Side-chain preferences of a minibinder against the flavin prenyltransferase UbiX

This site on UbiX, a flavin prenyltransferase from Eubacteriales, posed a problem of mixed chemistry. Leucines, valines and prolines lay among hydroxyl groups, charged side chains and loop backbone, so a binder had to cover nonpolar surface without leaving polar groups cut off from both water and a partner.

Target sequence: MANRRLIVGVSGASGAPVTIELLQQLQTEKDLEVHLICSKWGLATLEHEAGVTRQDLEGLCTRAYDEEDRGAAPASGSFSAVGMAVVPCSMKTLAGIVSGYSDSLLLRAADVTLKERRPLVLMPRECPLSTLHLRYLTAVSELGAVVVPPVPAWYDHPRTMEVVNRQIAARIVRMLPLGRQLPWEWRGLS

Starting binder sequence: SVEQKKQILRFFEEWMRAYRYRLRNGSPEMTEAELRQSLRETQKVYDELAAEVAALEAEERRRRQ

A model of the two together, with the target as the first chain:
Amino acid sequence: MANRRLIVGVSGASGAPVTIELLQQLQTEKDLEVHLICSKWGLATLEHEAGVTRQDLEGLCTRAYDEEDRGAAPASGSFSAVGMAVVPCSMKTLAGIVSGYSDSLLLRAADVTLKERRPLVLMPRECPLSTLHLRYLTAVSELGAVVVPPVPAWYDHPRTMEVVNRQIAARIVRMLPLGRQLPWEWRGLS
Amino acid sequence: SVEQKKQILRFFEEWMRAYRYRLRNGSPEMTEAELRQSLRETQKVYDELAAEVAALEAEERRRRQ
């Protein structure tokens, strides 16, 4: 079977535990290559919040790219990917996506994803939201991206932050075009 | 489009429910004051967009008649 490719971007924002949960859950997907683009501040945040090194990240994906490598394969429209997730998505990165400036590999890959009409899923960092942030979230949604809040919306009573982070990551995975089975198909034969 | 704006409204509804959950149960990332402020700002933008959608839907109904 041909391997599918997914681009995962990591920007410099709080939320590193969700990123790690996401990468771990994606490792369970068969025939999936995960191409990770991590900003310098994204890597620093992962190290600070989760104790995860560059080497650890390379063990959680198929290939890791430096954000400054603007000529890397994910920057090209001919790089066949099923979609892209940016987890976490900083407000700076969000503004860059909305404005269409492609001054980094991460922003270029997001721009290509939107232009090729591939799914783009963004998890903004948990932060106090201003009117400006809400306008950016509205704008990126109008461009076709899907925004996932950095908190569970439908769970009642999660017991730990680990459970919360796992639930958010699982929701992101469900928003990606990975071909997950629907429970109703199993029950439709009764 | 009206349908795209409705999707954004459902997204903001979900975000506001998450903030209310956090207000009841705590948040490691945000203080109570920050949660209340974010909820107020989100509610404000939601109400503005909802009014826009309602106006567009009312206009569409008049055209169809």
């Amino acid at each position: 079977m041909a391997n599918r490719r997914l681009i995962v971007g990591v920007s410099g924002a709080s939320g590193a535990p969700v990123t790690i949960e996401l990468l771990q859950q994606l490792q369970t997907e068969k025939d999936l290559e995960v191409h990770l683009i991590c900003s310098k501040w994204g890597l620093a945040t992962l190290e600070h919040e989760a104790g995860v090194t560059r080497q650890d990240l390379e063990g959680l994906c198929t290939r890791a790219y430096d954000e400054e490598d603007r000529g890397a394969a994910p920057a090209s429209g001919s790089f066949s990917a099923v979609g892209m997730a940016v987890v976490p998505c900083s407000m700076k990165t969000l503004a860059g996506i909305v404005s269409g400036y492609s001054d980094s590999l991460l922003l270029r890959a997001a721009d290509v994803t939107l232009k090729e009409r591939r799914p783009l899923v963004l998890m903004p960092r948990e932060c106090p939201l201003s009117t400006l942030h809400l306008r950016y979230l509205t704008a990126v949604s109008e461009l076709g991206a899907v925004v996932v809040p950095p908190v569970p919306a439908w769970y009642d009573h999660p017991r730990t932050m680990e459970v919360v982070n796992r639930q958010i990551a699982a929701r992101i995975v469900r928003m990606l075009p990975l071909g997950r089975q629907l429970p109703w198909e199993w029950r439709g034969l009764s | 489009s009206v349908e795209q704006k409705k999707q954004i409204l459902r997204f903001f509804e979900e975000w506001m429910r998450a903030y209310r959950y956090r207000l009841r149960n705590g948040s490691p990332e945000m203080t109570e004051a920050e949660l209340r402020q974010s909820l107020r700002e989100t509610q404000k933008v939601y109400d503005e967009l909802a009014a826009e959608v309602a106006a567009l839907e009312a206009e569409e109904r008049r055209r169809r008649q």

All structures and effects on binding described here were computed, not measured in a laboratory. The binder had 65 residues, with two helices joined by a loop, and every residue numbered above 65 belongs to the target. Each round was made from the best design so far, called the reference, and compared with it.

Round 1 introduced Gln4Pro/Arg22Gln into the first helix, and predicted affinity was higher. Gln4 had only grazed target Ser141 and Glu142, whereas proline lay against Glu142 and hydrogen bonded to Ser141 through its own backbone. Arg22 had formed a salt bridge with target Glu126 and touched Val151, while glutamine found no lasting partner. Proline is often tolerated in the first turn of a helix and may have seated that end better, but the two effects could not be separated. The pair entered the reference.

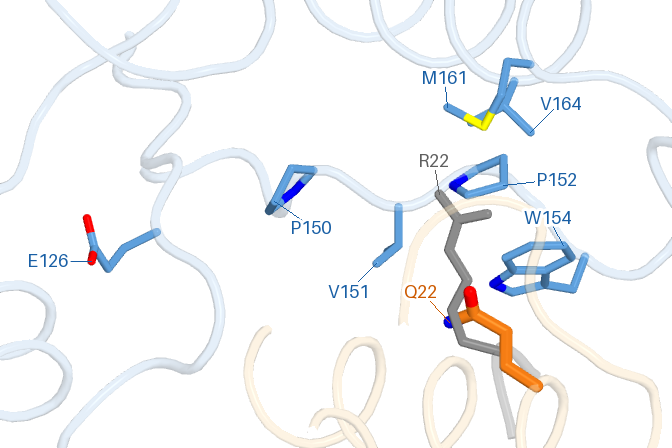
Arg22Gln near target Glu126 and Val151, with the old side chain in gray, the new one in orange and target residues in blue. Here and below, any dashes link polar atoms that lie close in one sampled model; a bond that most other predictions lack is treated as absent in the text.

In round 2, Glu48Trp in the second helix ranked lower and was dropped. The glutamate had paired with target Arg135, and tryptophan made no consistent contact in its place. Losing the salt bridge probably outweighed a new hydrogen bond from binder Lys44 to target Thr131.

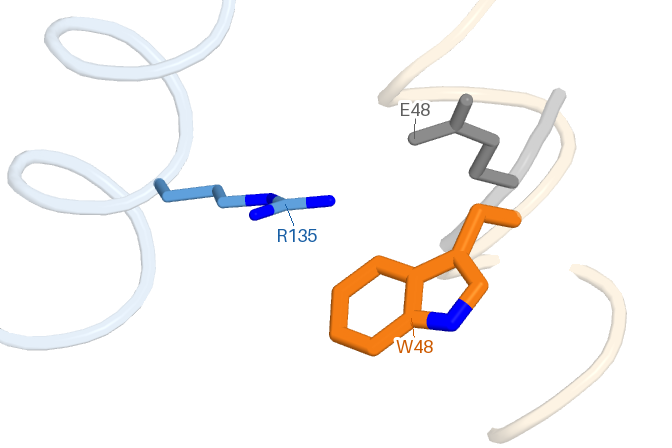
Glu48Trp beside target Arg135.

Gln37Met, in round 3, was predicted to be deleterious, leaving the reference unchanged. Both side chains rested on target Pro128 from the second helix, so the contacts did not explain the difference.

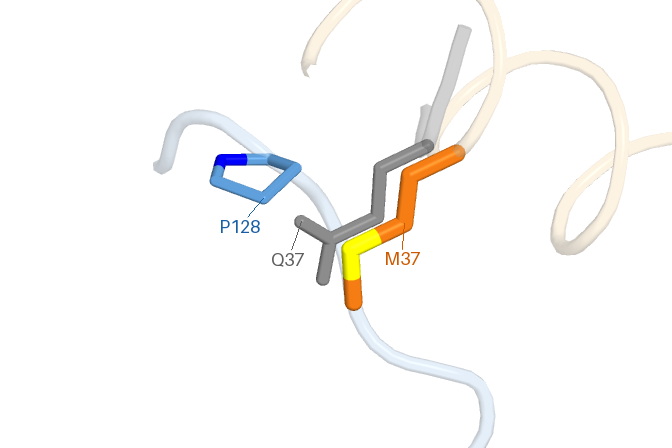
Gln37Met beside target Pro128.

Round 4 tested Glu41Asn, which ranked higher and was carried forward. From the second helix, glutamate had hydrogen bonded to target Thr131. Asparagine sat against that threonine and bonded to the backbone of Leu129 instead. Its shorter, neutral side chain can donate as well as accept hydrogen bonds, which plausibly suited a close approach to the target's main chain.

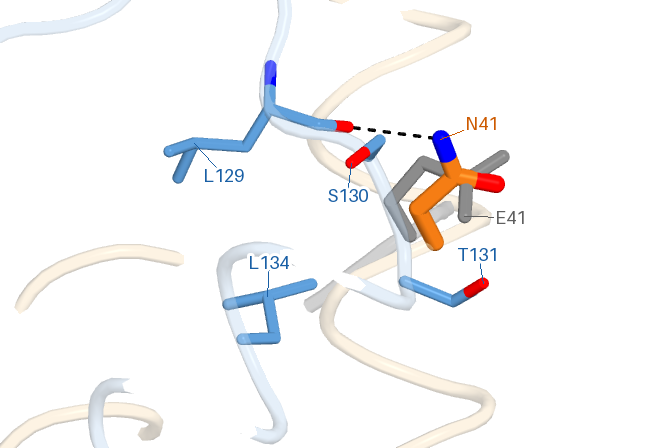
Glu41Asn with target Leu129, Ser130 and Thr131.

In round 5, Phe11Leu in the first helix was predicted to be neutral and was not kept. Phenylalanine had covered target Val147, Val148 and Pro149, and leucine held on to Val147 and Pro149. Binder Asn41 gained contact with Ser130, but Pro4 lost its hydrogen bond and Ile8 left Leu137 and Val147. The aromatic ring appeared dispensable.

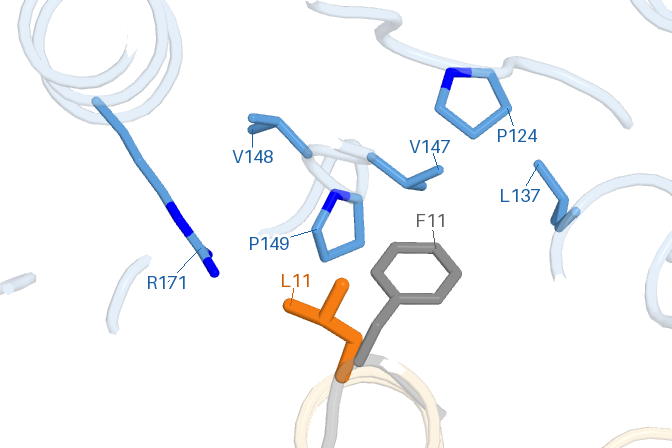
Phe11Leu with target Val147, Val148 and Pro149.

Round 6 made Phe11Ile, and predicted affinity was higher. Isoleucine touched only target Pro149. Binder Asn41 again gained Ser130, while Glu14 lost contact with Pro149 and Ala18 with Trp154. Unlike leucine, isoleucine left the contacts of Pro4 and Ile8 intact, so its branching close to the backbone may have fitted without disturbing its neighbours. This variant became the reference.

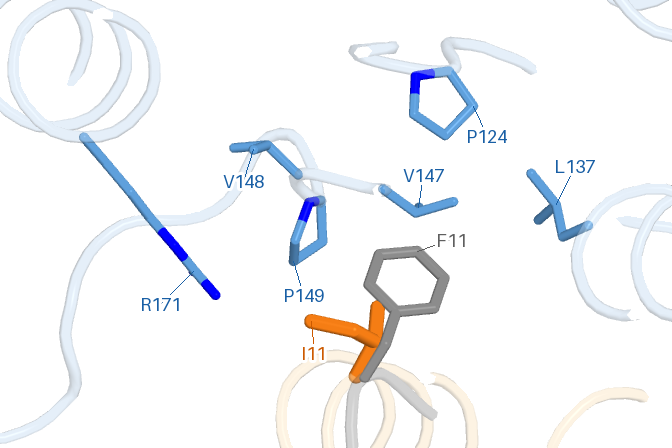
Phe11Ile with target Val147, Val148 and Pro149.

Val45Trp, in round 7, ranked far lower and was discarded. The valine, on the second helix, had nestled among target Thr131, Leu134 and Arg135. The variant could not be placed reliably on the target, so its contacts were unknown, but an indole was probably too large for that space.

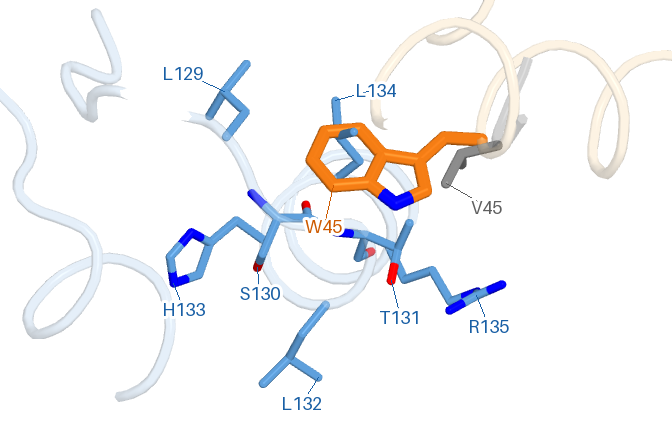
Val45Trp laid onto the reference pose, near target Thr131, Leu134 and Arg135.

Round 8 combined Trp15Thr/Ser38Val, and predicted affinity was much lower. Trp15, on the first helix, had spanned target Pro124, Leu129, Leu137, Pro149 and Pro150, whereas threonine merely brushed Pro149 and Val151. On the second helix, valine touched Leu129 but had no hydroxyl to replace the serine's hydrogen bond to that residue's backbone. Binder Glu34 and Gln37 also lost contact with Cys127 and Pro128, respectively. Both the uncovered nonpolar patch and the missing bond could have contributed, and neither substitution was kept.

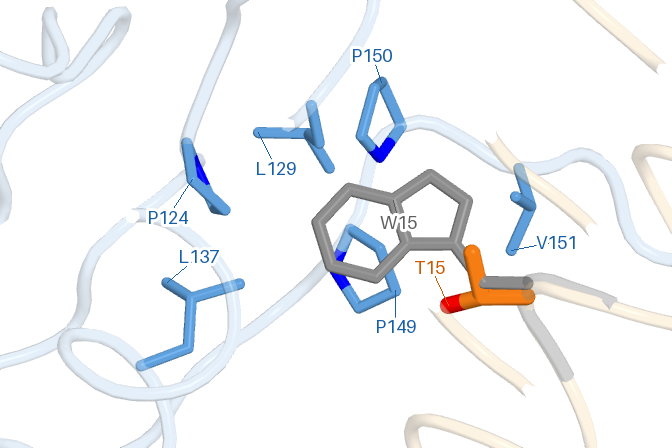
Trp15Thr with target Pro124, Leu129, Leu137 and Pro149.

In round 9, Asn41Gln/Glu48Tyr was predicted to be strongly deleterious, and the reference stood. Glutamine, one methylene longer than asparagine, hydrogen bonded to target Thr131 as the original glutamate had, giving up the Leu129 backbone bond and the contact with Ser130. Tyrosine, like tryptophan before it, forfeited the salt bridge to Arg135 and found no stable replacement. Each change echoed a less favorable arrangement seen earlier, although their shares of the loss were unresolved.

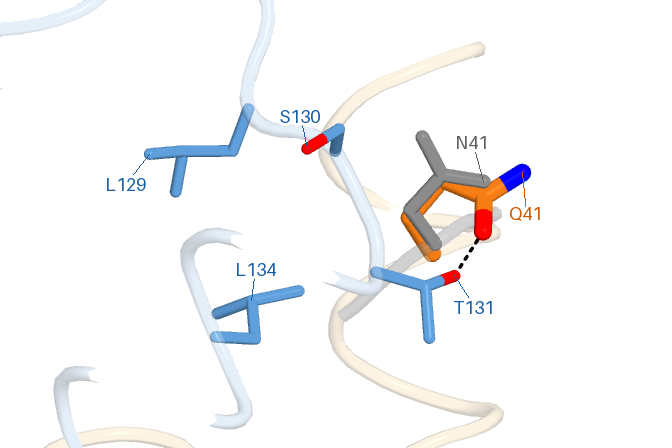
Asn41Gln with target Leu129, Ser130 and Thr131.

Lys5Thr/Ile11Tyr ranked far lower in round 10 and was set aside. Near the start of the first helix, threonine replaced the lysine's salt bridge and packing against target Glu142 with a hydrogen bond. Tyrosine lay against Val146, Val147 and Met175 instead of Pro149. The cost may have come from the lost charge pair, the redirected bulk at position 11, or both.

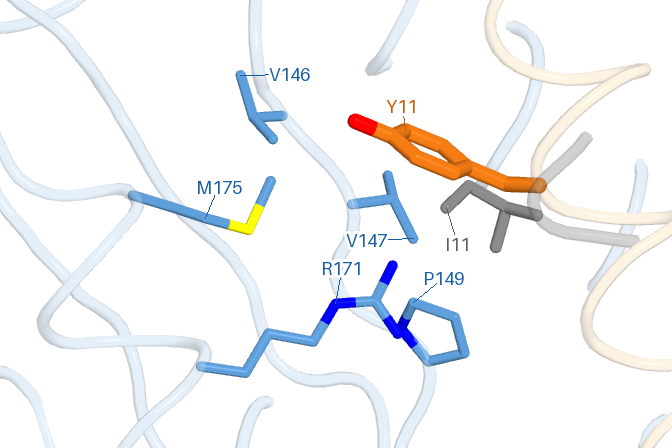
Ile11Tyr with target Val146, Val147, Pro149 and Met175.

Round 11 tested Ile8Val/Asn41Ala, which gave much lower predicted affinity and was not retained. Ile8, on the first helix, had reached target Leu137, Thr138, Ser141 and Val147, but valine reached only Thr138. Alanine touched Ser130 and lacked the amide that had bonded to Leu129. Binder Tyr19 gained contact with Leu129, while Pro4 lost its hydrogen bond and Phe12 left Leu137. Trimming both side chains seemed to loosen the fit along both helices.

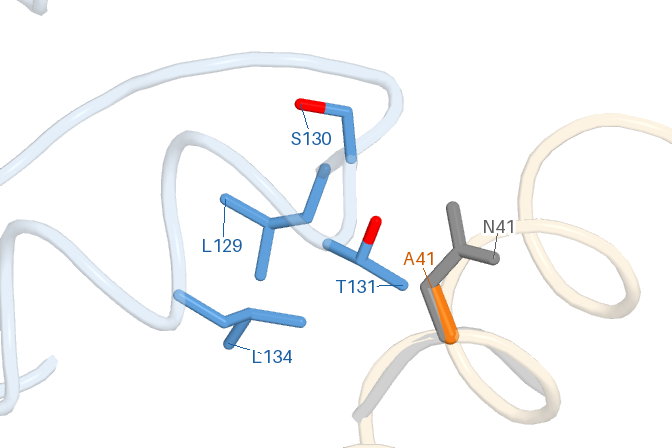
Asn41Ala with target Leu129, Ser130 and Thr131.

In round 12, Tyr19Arg in the first helix ranked far below the reference and was dropped. Tyrosine had only skimmed target Leu129, and arginine only skimmed Cys127, so direct contacts explained little. Elsewhere, binder Pro4, Phe12 and Trp15 lost contact with Glu142, Leu137 and Pro150, respectively, and binder Glu52 came near the similarly charged Glu142. The tyrosine may have supported the binder's shape or orientation.

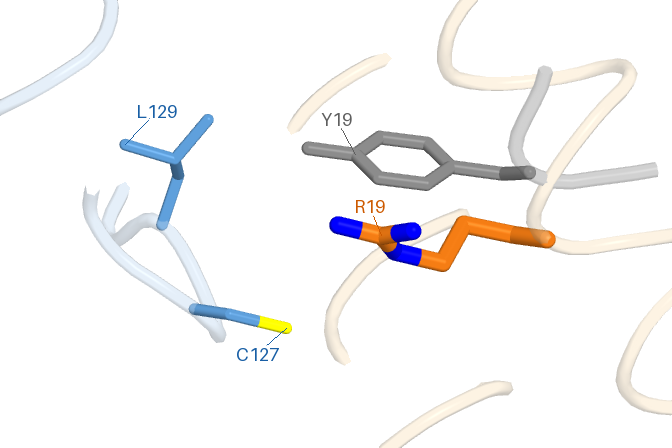
Tyr19Arg with target Cys127 and Leu129.

Round 13 paired Trp15Arg/Val45Leu, a combination predicted to be strongly deleterious. No dependable binding arrangement emerged, and the reference was retained. Arginine would have brought a charge to the leucine and proline patch that tryptophan had covered, and leucine would have added bulk beside target Leu134. Either might have disrupted the interface.

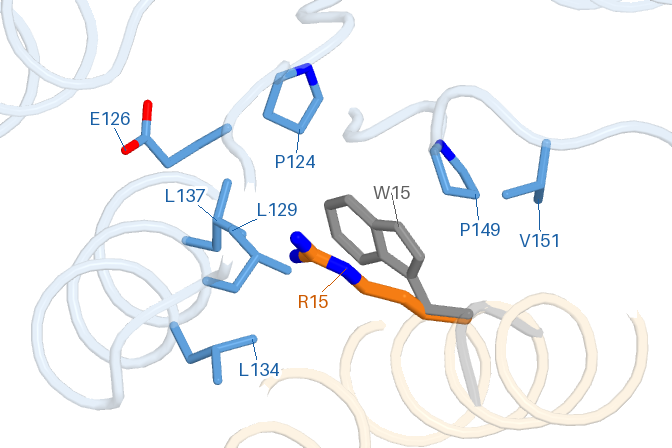
Trp15Arg laid onto the reference pose, near target Pro124, Leu129, Leu137 and Pro149.

With Phe12Met/Tyr21Gln in round 14, predicted affinity was lower, and neither substitution was kept. Phe12 had rested on target Leu134 and Leu137, whereas methionine made only glancing contact with Leu134 and Thr138. Tyr21 had leaned on target Trp154, and glutamine had no regular partner. Binder Trp15 gained Val151, while Ile8 lost Ser141. One or both rings on the first helix probably offered a better packing surface than their flexible replacements.

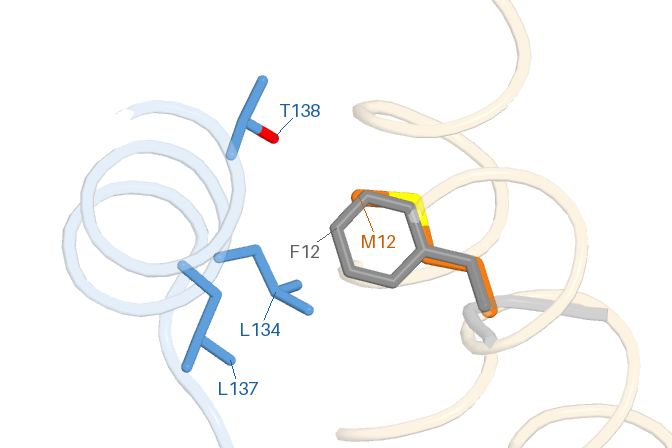
Phe12Met with target Leu134, Leu137 and Thr138.

Ile8Gln, in round 15, ranked far lower and was discarded. Glutamine still touched target Thr138 and Ser141 and added a hydrogen bond to the serine, but it lost Leu137 and Val147. Binder Pro4 lost its own bond to Ser141, Phe12 left Leu137, and Glu52 approached the negative charge of Glu142. The new polar contact apparently could not repay the lost nonpolar packing.

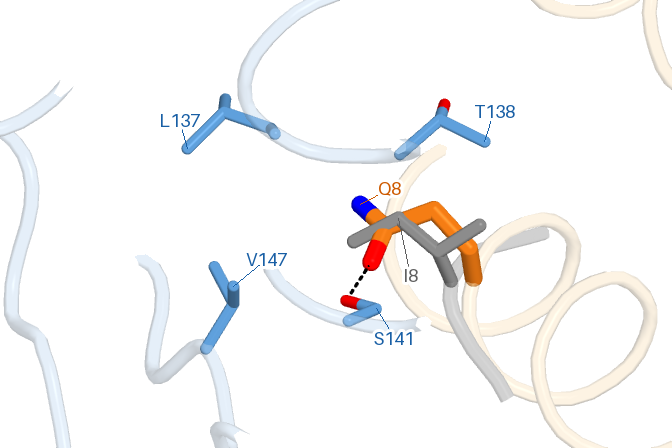
Ile8Gln with target Leu137, Thr138, Ser141 and Val147.

The best design overall was the reference set in round 6, carrying Gln4Pro/Phe11Ile/Arg22Gln/Glu41Asn. It ranked far higher than the start, and its interface was predicted with confidence.

Final binder sequence: SVEPKKQILRIFEEWMRAYRYQLRNGSPEMTEAELRQSLRNTQKVYDELAAEVAALEAEERRRRQ

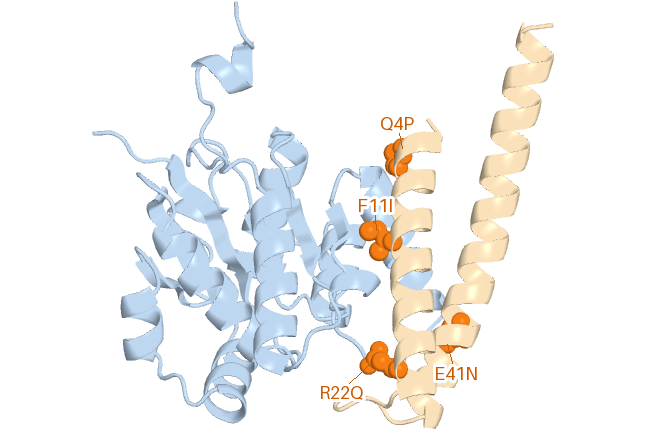
The final complex, with the target in pale blue, the binder in pale orange and the side chains that differ from the start as orange spheres.

Against this target, the predictions favored a nonpolar face on the binder's first helix: Ile8 reaching target Leu137 and Val147, and isoleucine at 11, in preference to phenylalanine or leucine, beside Pro149. Paired substitutions also pointed, less directly, to Trp15 across the leucine and proline patch and to aromatic rings at 12 and 21. On the second helix, they favored a compact valine at 45 and a short amide, Asn41, bonded to the backbone of target Leu129, where Ser38 also bonded. At the edges, the preferred design matched Glu48 with target Arg135 and Lys5 with target Glu142, and carried Pro4 and Gln22, which were only assessed together.

The predictions disfavored great bulk at 45, polar or smaller replacements at 8 and 15, and aromatic residues in place of the acid at 48. They also favored keeping Tyr19 and Gln37, whose modest target contacts understated the predicted cost of the replacements tried.